The target is a MoaD/ThiS family protein from Alphaproteobacteria, a relative of the small sulfur carrier proteins. The binder is a nanobody, numbered sequentially along the chain shown, not by an antibody scheme.

Target: MRLVFLGKFGELAPESLHSPALPDGVRTLADLKGWIARQSPPLGRAMALTTTRVAVNQALVRDLSHPVAAGDEIAFLPPMSGG
Starting nanobody: QVQLVESGGGLVQAGGSLRLSCAASGRTLSDYTVGWFRQAQGKEREFVATIIWSSGSTYYTNSVKGRFTISRDDATNTVYLQMNSLKPEDTAIYYCAAYFGSLRFLYYLDNIYAYWGQGTQVTVSS

In silico complex, binder last:
Amino acid sequence: MRLVFLGKFGELAPESLHSPALPDGVRTLADLKGWIARQSPPLGRAMALTTTRVAVNQALVRDLSHPVAAGDEIAFLPPMSGG
Amino acid sequence: QVQLVESGGGLVQAGGSLRLSCAASGRTLSDYTVGWFRQAQGKEREFVATIIWSSGSTYYTNSVKGRFTISRDDATNTVYLQMNSLKPEDTAIYYCAAYFGSLRFLYYLDNIYAYWGQGTQVTVSS
């Protein structure tokens, strides 16, 4: 899978997170965010502080129950309002 | 980490042309999107143009469309902004910016760009 960390998230993301294999037991965006936080606690904390917008394959999604697949590109966007 | 260095700014008369360069180091830009933003004195920073490196797809703000061209050179890891038919309202500090990824939307938002150059001044006199 391909993980894209935009803006301030990109500064915190280790390069090892750009192209991970789909982790065992990760089925949704919520599971994936939990896994990311275990790989990089500073990134996990930054993404938890505000509503992080997520895009799956170039489309914004509204909730973290959205499924993930090994071939997906998933982008984590910093807050766009209040900035 | 990506470092960006702009060059090519200067003073030019209205109707003239300038070519800005943005040289990148630290990473090749093949998986990046690179854009130009500008900030005139007393105004907010605004989007000018962007290029998705992998596809070559380009996007422009309306006020520069047809006058400015963004391009890339893989061999030198450099992005260019060719500015033709310059107007006094094009006067600003021009910033090169980049992010890892290839979004075809939100490319105009400065907060998605992780890496920024120092800026280069462009002044267009009448």

All structures here, and every claim about binding, come from a model's predictions; nothing has been measured at the bench.

The nanobody's long CDR3 covers most of the site. Its Y99, L103 and I112 rest on the target's L6, while F105 sits among A55, Q58 and L60. F100 lies against R2 and H18, and L109 and N111 meet the target's tail at M80 and P79. In CDR1, R27 and D31 form salt bridges with the target's E15 and R2. The surface is thus mostly greasy, with charges along one edge.

## Mutant 1: F100->L/R104->D/N111->S

All three replacements fall in CDR3. In the parent sequence, F100 lies against the target's R2 and H18, and the side chain of N111 hydrogen-bonds to the backbone of P79. R104 rests on Q58 and also bonds to it through its own backbone.

The modelled interaction gets much weaker, and the parent sequence stays. The model finds no dependable placement for the mutant, so there are no new contacts to read. One plausible reason is that leucine lacks the aromatic ring that F100 offers to R2 and H18.

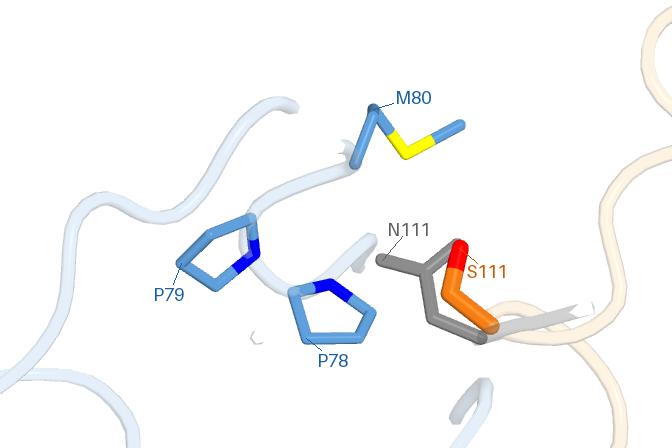
Close-up of N111->S near the target's P78, P79 and M80, with the old side chain in gray, the new one in orange and the target's residues in blue. Dashes in these pictures mark polar contacts in a single prediction; some don't hold up in repeat predictions, and the text doesn't count them.

## Mutant 2: Y99->F/I112->L/Y113->S

Here the replacements sit at both ends of CDR3. Y99 and I112 both rest on the target's L6, and I112 also pairs with G7, backbone to backbone. Y113 only grazes G7.

Again the modelled interaction gets much weaker, with no trustworthy pose, and the parent is unchanged. The contacts don't explain this: phenylalanine and leucine are both greasy enough to meet L6, and Y113 has little contact to lose.

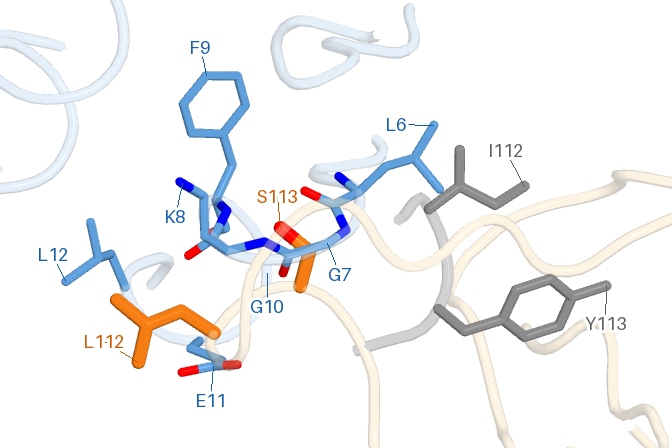
Close-up of I112->L/Y113->S, laid onto the earlier design's pose, with the target's L6, G7 and G10 among the residues drawn.

## Mutant 3: Y99->R/L109->A/N111->D

Y99 covers the target's L6, L109 sits on M80, and the side chain of N111 bonds to the backbone of P79. The replacements bring a positive charge, a much smaller side chain and a negative charge.

This mutant is also predicted to bind much more weakly, and no clear pose emerges. The parent sequence carries on. Putting a charged arginine where tyrosine meets greasy L6 probably hurts, though the other two replacements may matter as much.

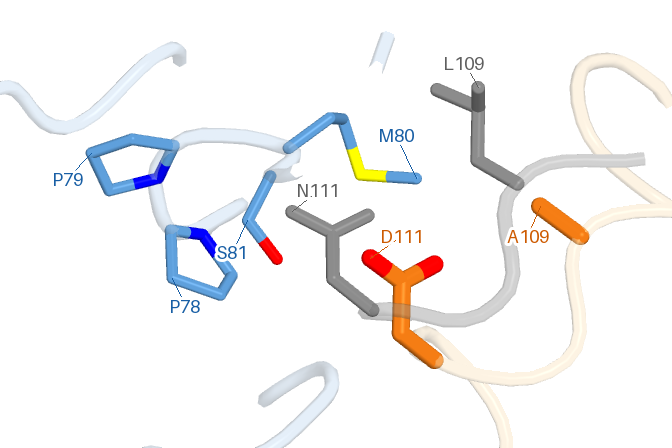
Close-up of L109->A/N111->D beside the target's P78, P79, M80 and S81.

## Mutant 4: F100->Y/N111->P

Two CDR3 positions change. F100 lies against the target's R2 and H18, and N111 holds the backbone of P79 with its side chain. Tyrosine keeps the aromatic ring and adds a hydroxyl; proline gives up the polar group of asparagine.

The modelled interaction gets stronger, so Y100 and P111 both pass into the new parent sequence. Y100 now rests on the target's V4 and H18, and P111 sits on M80. The greasy match between P111 and M80 may contribute, but the two replacements came together and their effects can't be separated.

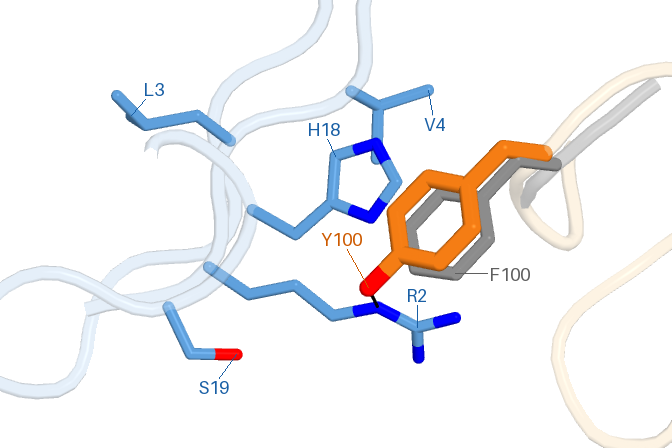
Close-up of F100->Y near the target's R2, L3, V4, H18 and S19.

## Mutant 5: Y100->S/P111->A/I112->V

All three replacements shrink a CDR3 side chain. Y100 touches the target's V4 and H18, P111 touches M80, and I112 combines its contact with L6 and a backbone pairing with G7.

The modelled interaction gets much weaker, and the pose can't be relied on. Y100, P111 and I112 therefore remain in the parent. Serine is probably too small to replace tyrosine's contact with V4 and H18.

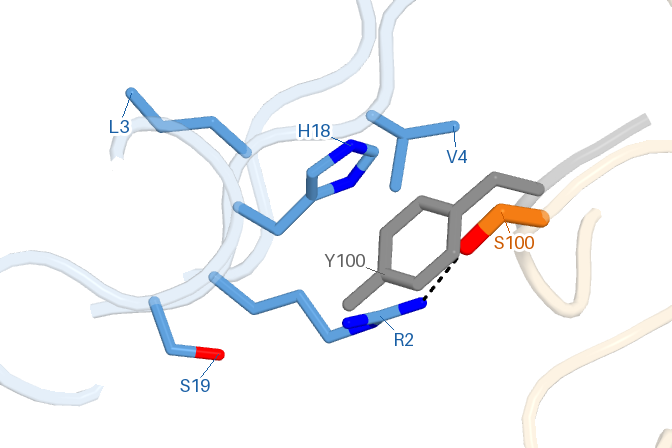
Close-up of Y100->S near the target's R2, L3, V4, H18 and S19.

## Mutant 6: I52->V/F105->R/I112->V

I52, in CDR2, has no steady contact with the target. F105, in CDR3, sits among the target's A55, Q58 and L60, and I112 rests on L6 while pairing with the backbone of G7.

Predicted binding drops sharply, without a credible pose, and the parent sequence is kept. The likeliest problem is F105->R, which puts a charge against a largely greasy patch, though I112->V can't be cleared.

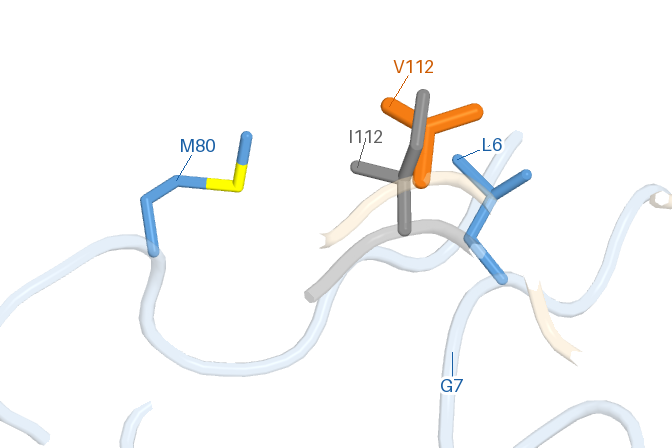
Close-up of I112->V beside the target's L6, G7 and M80.

## Mutant 7: R27->K/D31->S/Y100->F

Two CDR1 positions change along with one in CDR3. R27 lies against the target's E15 and forms a salt bridge with it. D31, whose salt bridge with R2 was present in the starting design, now only skims that residue. Y100 covers V4 and H18.

The modelled interaction gets weaker, though less drastically than in the mutants without a clear pose, and the parent stays. K27 keeps the salt bridge but not the broader contact with E15. S31 still skims R2, and F100 keeps H18 but not V4. The overall loss of contact is a reasonable, if unproven, explanation.

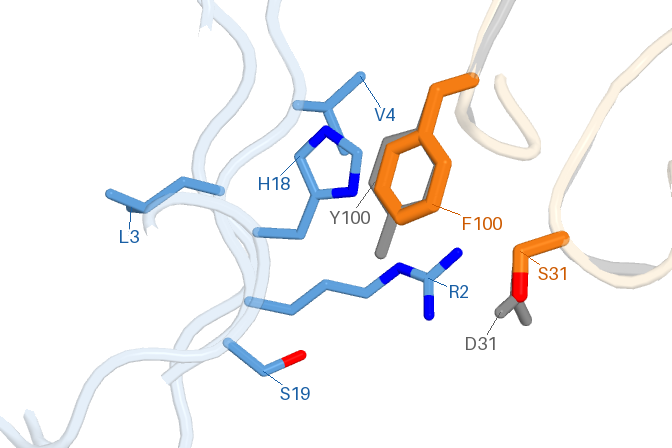
Close-up of D31->S/Y100->F near the target's R2, L3, V4, H18 and S19.

## Mutant 8: Y100->R/G101->S

These CDR3 neighbors face the edge where the target's strand meets its helix. Y100 rests on V4 and H18, while G101 has only a light touch on R2 and V4.

The modelled interaction gets much weaker, and Y100 and G101 stay in the parent. Yet this mutant does gain contacts: R100 forms a salt bridge with the target's E15 and still meets H18, S101 sits on V4, L103 moves onto Q58, and L106 reaches L77. In exchange, L103 leaves L6 and A114 leaves G10. The new salt bridge apparently doesn't repay the loss of greasy contact.

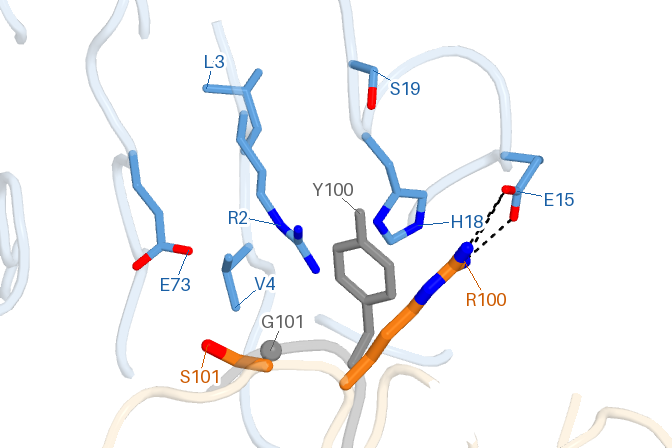
Close-up of Y100->R/G101->S, with the target's R2, V4, E15 and H18 among the residues drawn.

## Mutant 9: Y99->E/S102->K/Y115->Q

Y99 covers the target's L6. S102 bonds to Q58 through its own backbone, and Y115, near the end of CDR3, lightly meets G10.

The prediction is for much weaker binding, with no pose worth trusting, so the parent sequence remains in place. Glutamate brings a negative charge to the greasy surface of L6, which is probably unfavorable. The shares of S102->K and Y115->Q stay unknown.

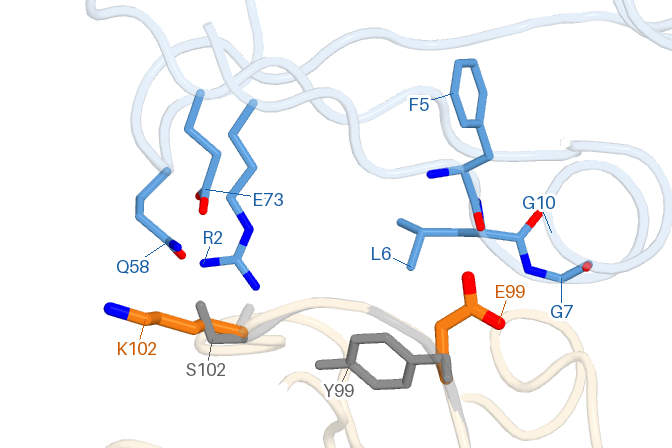
Close-up of Y99->E/S102->K, laid onto the earlier design's pose, with the target's L6, G7 and Q58 among the residues drawn.

## Mutant 10: G101->S/R104->L/F105->V

Three positions in the middle of CDR3 change. G101 lightly meets the target's R2 and V4, R104 rests on Q58 and bonds to it through its backbone, and F105 fills the space by A55, Q58 and L60.

The modelled interaction gets much weaker and the placement is uncertain; the parent is retained. Valine is much smaller than phenylalanine, so F105->V probably gives up contact with that patch. The mutant doesn't isolate this effect.

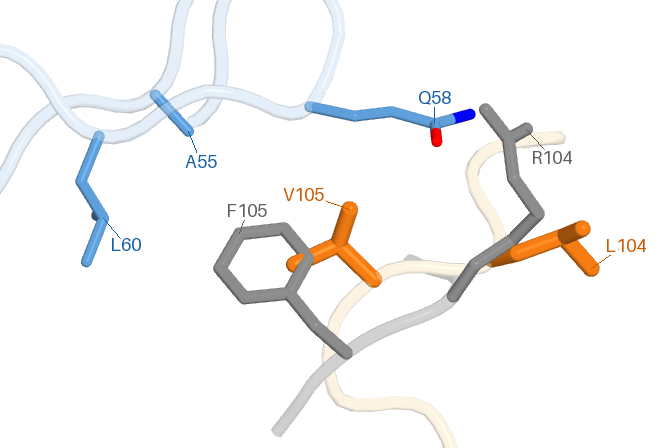
Close-up of R104->L/F105->V beside the target's A55, Q58 and L60.

## Mutant 11: D31->Y/I52->R/L103->M

One replacement falls in each CDR. D31 has only slight contact with the target's R2, I52 has no steady contact, and L103 rests on L6.

The modelled interaction gets stronger, and Y31, R52 and M103 all join the parent sequence. Y31 now lies against R2, and M103 covers both L6 and A75. R52 still finds no steady partner. Elsewhere, the side chain of R27 bonds to the backbone of A13, and Y115 meets E11. An aromatic ring beside positively charged R2 is a favorable pairing and may help, but the gain belongs to the set.

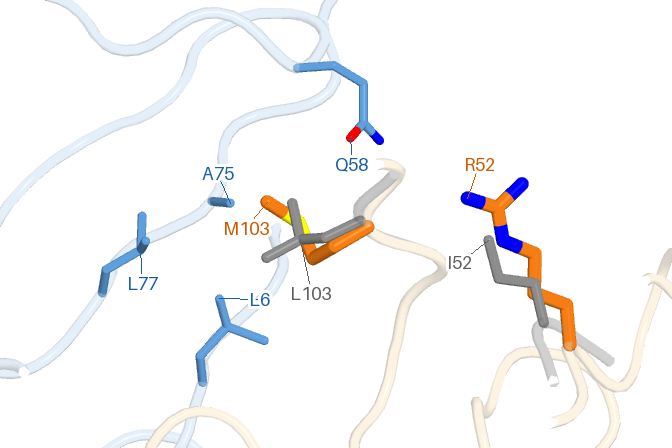
Close-up of I52->R/L103->M, with the target's L6, Q58, A75 and L77 drawn.

## Mutant 12: Y100->D/F105->Y/P111->M

In the current parent, Y100 hydrogen-bonds to the target's R2 and lies against R2, V4 and H18. F105 covers Q58 and L60, and P111 sits on M80.

The modelled interaction gets much weaker and no firm pose results, leaving the parent as it was. Aspartate could attract R2 by charge, but it is probably too small and polar to replace tyrosine's contact with V4 and H18.

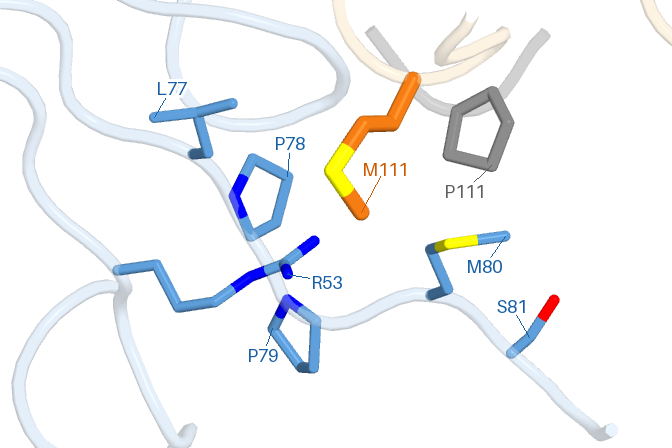
Close-up of P111->M near the target's L77, P78, P79 and M80, with R53 and S81 also drawn.

## Mutant 13: Y31->D/Y100->F/F105->L

Y31 lies against the target's R2. Y100 covers R2, V4 and H18 and hydrogen-bonds to R2, while F105 rests on Q58 and L60.

Predicted binding becomes much weaker, again without a convincing pose, so Y31, Y100 and F105 are kept. Phenylalanine has no hydroxyl and can't make the side-chain hydrogen bond to R2, which may be part of the cost.

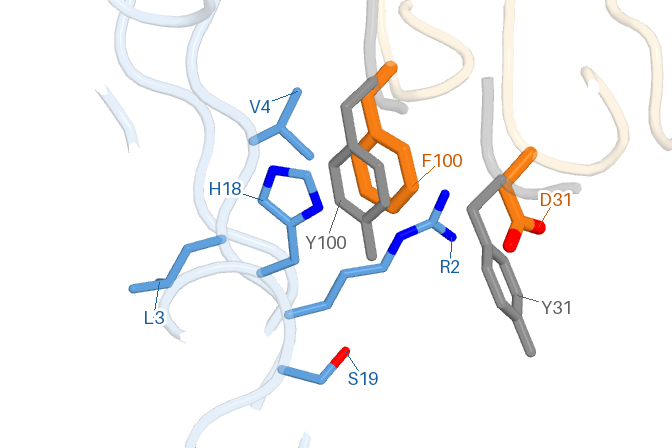
Close-up of Y31->D/Y100->F near the target's R2, L3, V4, H18 and S19.

## Mutant 14: S102->G/I112->F

S102 bonds to the target's Q58 through its backbone. I112 now touches both L6 and M80, and keeps its backbone pairing with G7.

The modelled interaction gets much weaker, with the binder's position unresolved, and the parent sequence stands. Phenylalanine is bulkier than isoleucine and may not fit between these contacts. S102->G could also contribute.

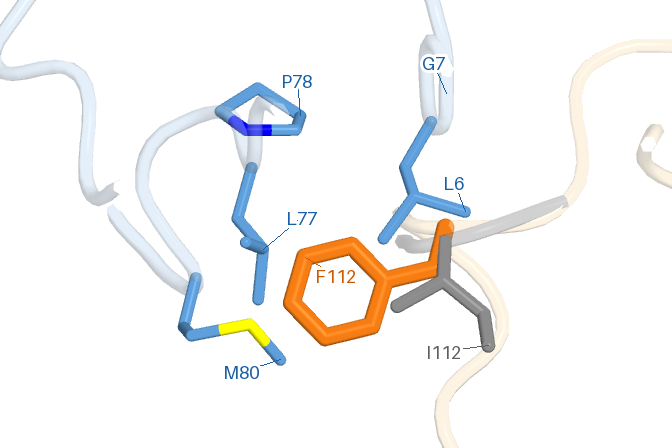
Close-up of I112->F beside the target's L6, G7, L77, P78 and M80.

## Mutant 15: S54->R/L106->G/P111->Y

S54, in CDR2, has no steady contact with the target. In CDR3, L106 just reaches L77, and P111 sits on M80.

The modelled interaction gets stronger, so R54, G106 and Y111 enter the parent sequence. Y111 spreads over P78, P79 and M80, while I112 lets go of M80 and G106 has no steady contact. R54 comes near R2, a positive charge close to another, which is unlikely to help by itself. The broad aromatic contact of Y111 is the more plausible source of the gain, though no mutant tests it alone.

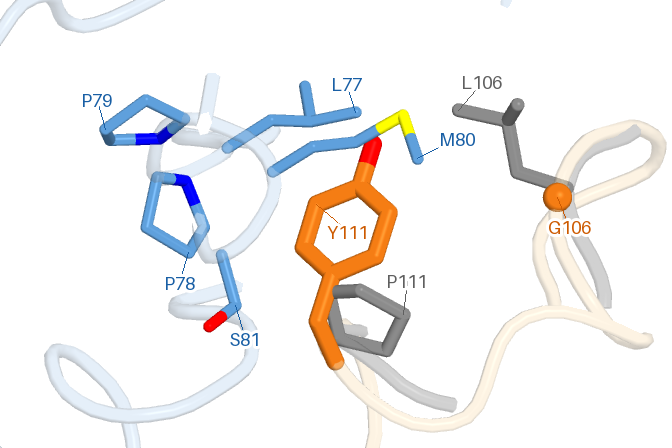
Close-up of L106->G/P111->Y near the target's L77, P78, P79, M80 and S81.

## Mutant 16: Y111->I/A114->L/Y115->F

Y111 covers the target's P78, P79 and M80, and A114 lies close to G7 and G10. Y115 touches E11, and its side chain hydrogen-bonds to the backbone of G10.

The modelled interaction gets much weaker and the pose is no longer dependable; the parent doesn't change. Y115->F removes the hydroxyl needed for the bond to G10, a likely but unisolated cost.

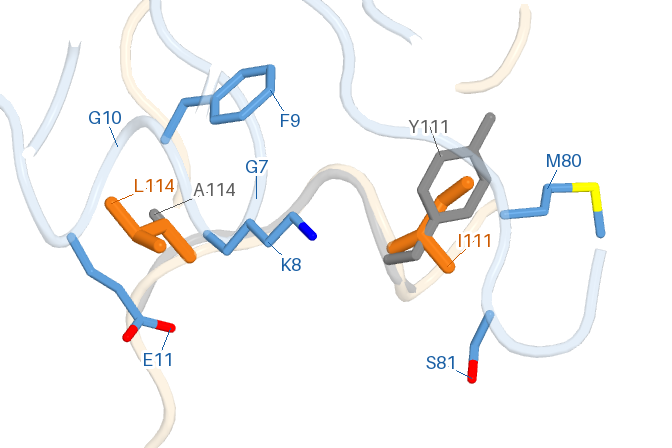
Close-up of Y111->I/A114->L, laid onto the earlier design's pose, with the target's G7, G10 and M80 among the residues drawn.

## Mutant 17: Y100->F/Y111->D

Y100 hydrogen-bonds to the target's R2 and covers R2, V4 and H18. Y111 lies across P78, P79 and M80.

The modelled interaction gets much weaker, and the parent sequence is kept. F100 still meets R2 and H18 but loses V4 and the hydrogen bond; D111 keeps only M80. R27 also loses its bond to A13, A114 its contact with G7, and Y115 its contact with E11. A small, charged aspartate probably suits the greasy tail poorly.

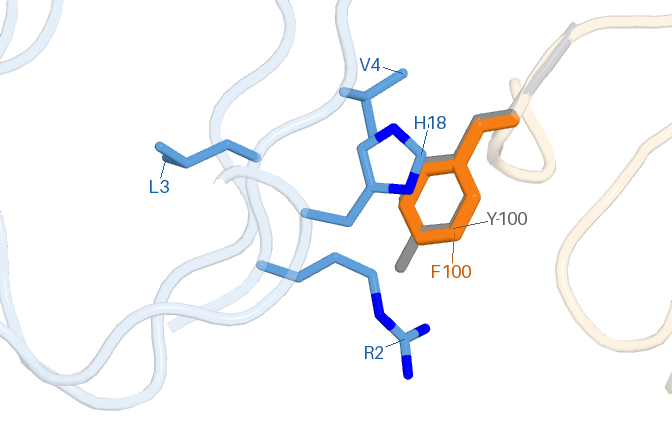
Close-up of Y100->F near the target's R2, L3, V4 and H18.

## The best sequence

The best design overall is mutant 15. It differs from the start by D31->Y, I52->R, S54->R, F100->Y, L103->M, L106->G and N111->Y, and its modelled interaction is much stronger than the starting design's.

Final nanobody: QVQLVESGGGLVQAGGSLRLSCAASGRTLSYYTVGWFRQAQGKEREFVATIRWRSGSTYYTNSVKGRFTISRDDATNTVYLQMNSLKPEDTAIYYCAAYYGSMRFGYYLDYIYAYWGQGTQVTVSS

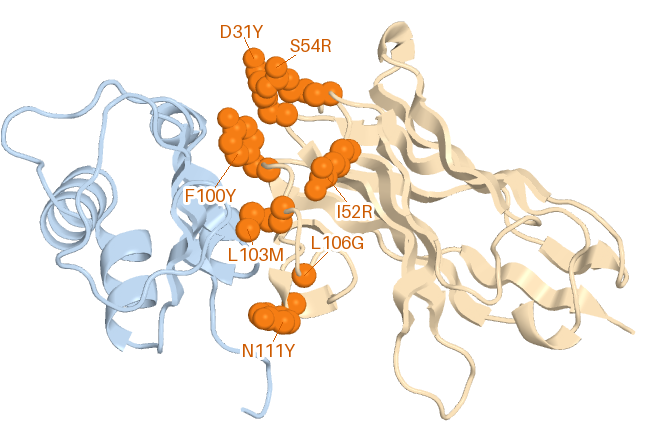
The whole final complex, with the target in pale blue, the binder in pale orange and the side chains that differ from the start shown as orange spheres.

## What this target wants from a binder

The predictions favor a CDR3 that lays greasy and aromatic side chains along the target. Position 100 favors tyrosine, which can cover V4 and H18 and hydrogen-bond to R2. Leucine, serine, arginine, aspartate and a return to phenylalanine all appear in weaker mutants, though always alongside other replacements.

At position 111, tyrosine over P78, P79 and M80 looks best. Greasiness alone may not be enough there, since alanine, methionine and isoleucine also appear in weaker mutants, as do serine and aspartate.

Near L6, the predictions favor keeping Y99 and I112, with methionine at 103 reaching A75 as well. F105 suits the patch by Q58 and L60; its arginine, valine, tyrosine and leucine replacements all occur in much weaker mutants. At the edges, R27 pairs with E15, Y31 lies against R2, and Y115 bonds to the backbone of G10.

It seems wise to avoid charges against L6 or the tail, and to avoid trimming side chains that fill the greasy patches. A new salt bridge may not repay lost contact. Because every mutant combines replacements, these are preferences to test one at a time, not settled rules.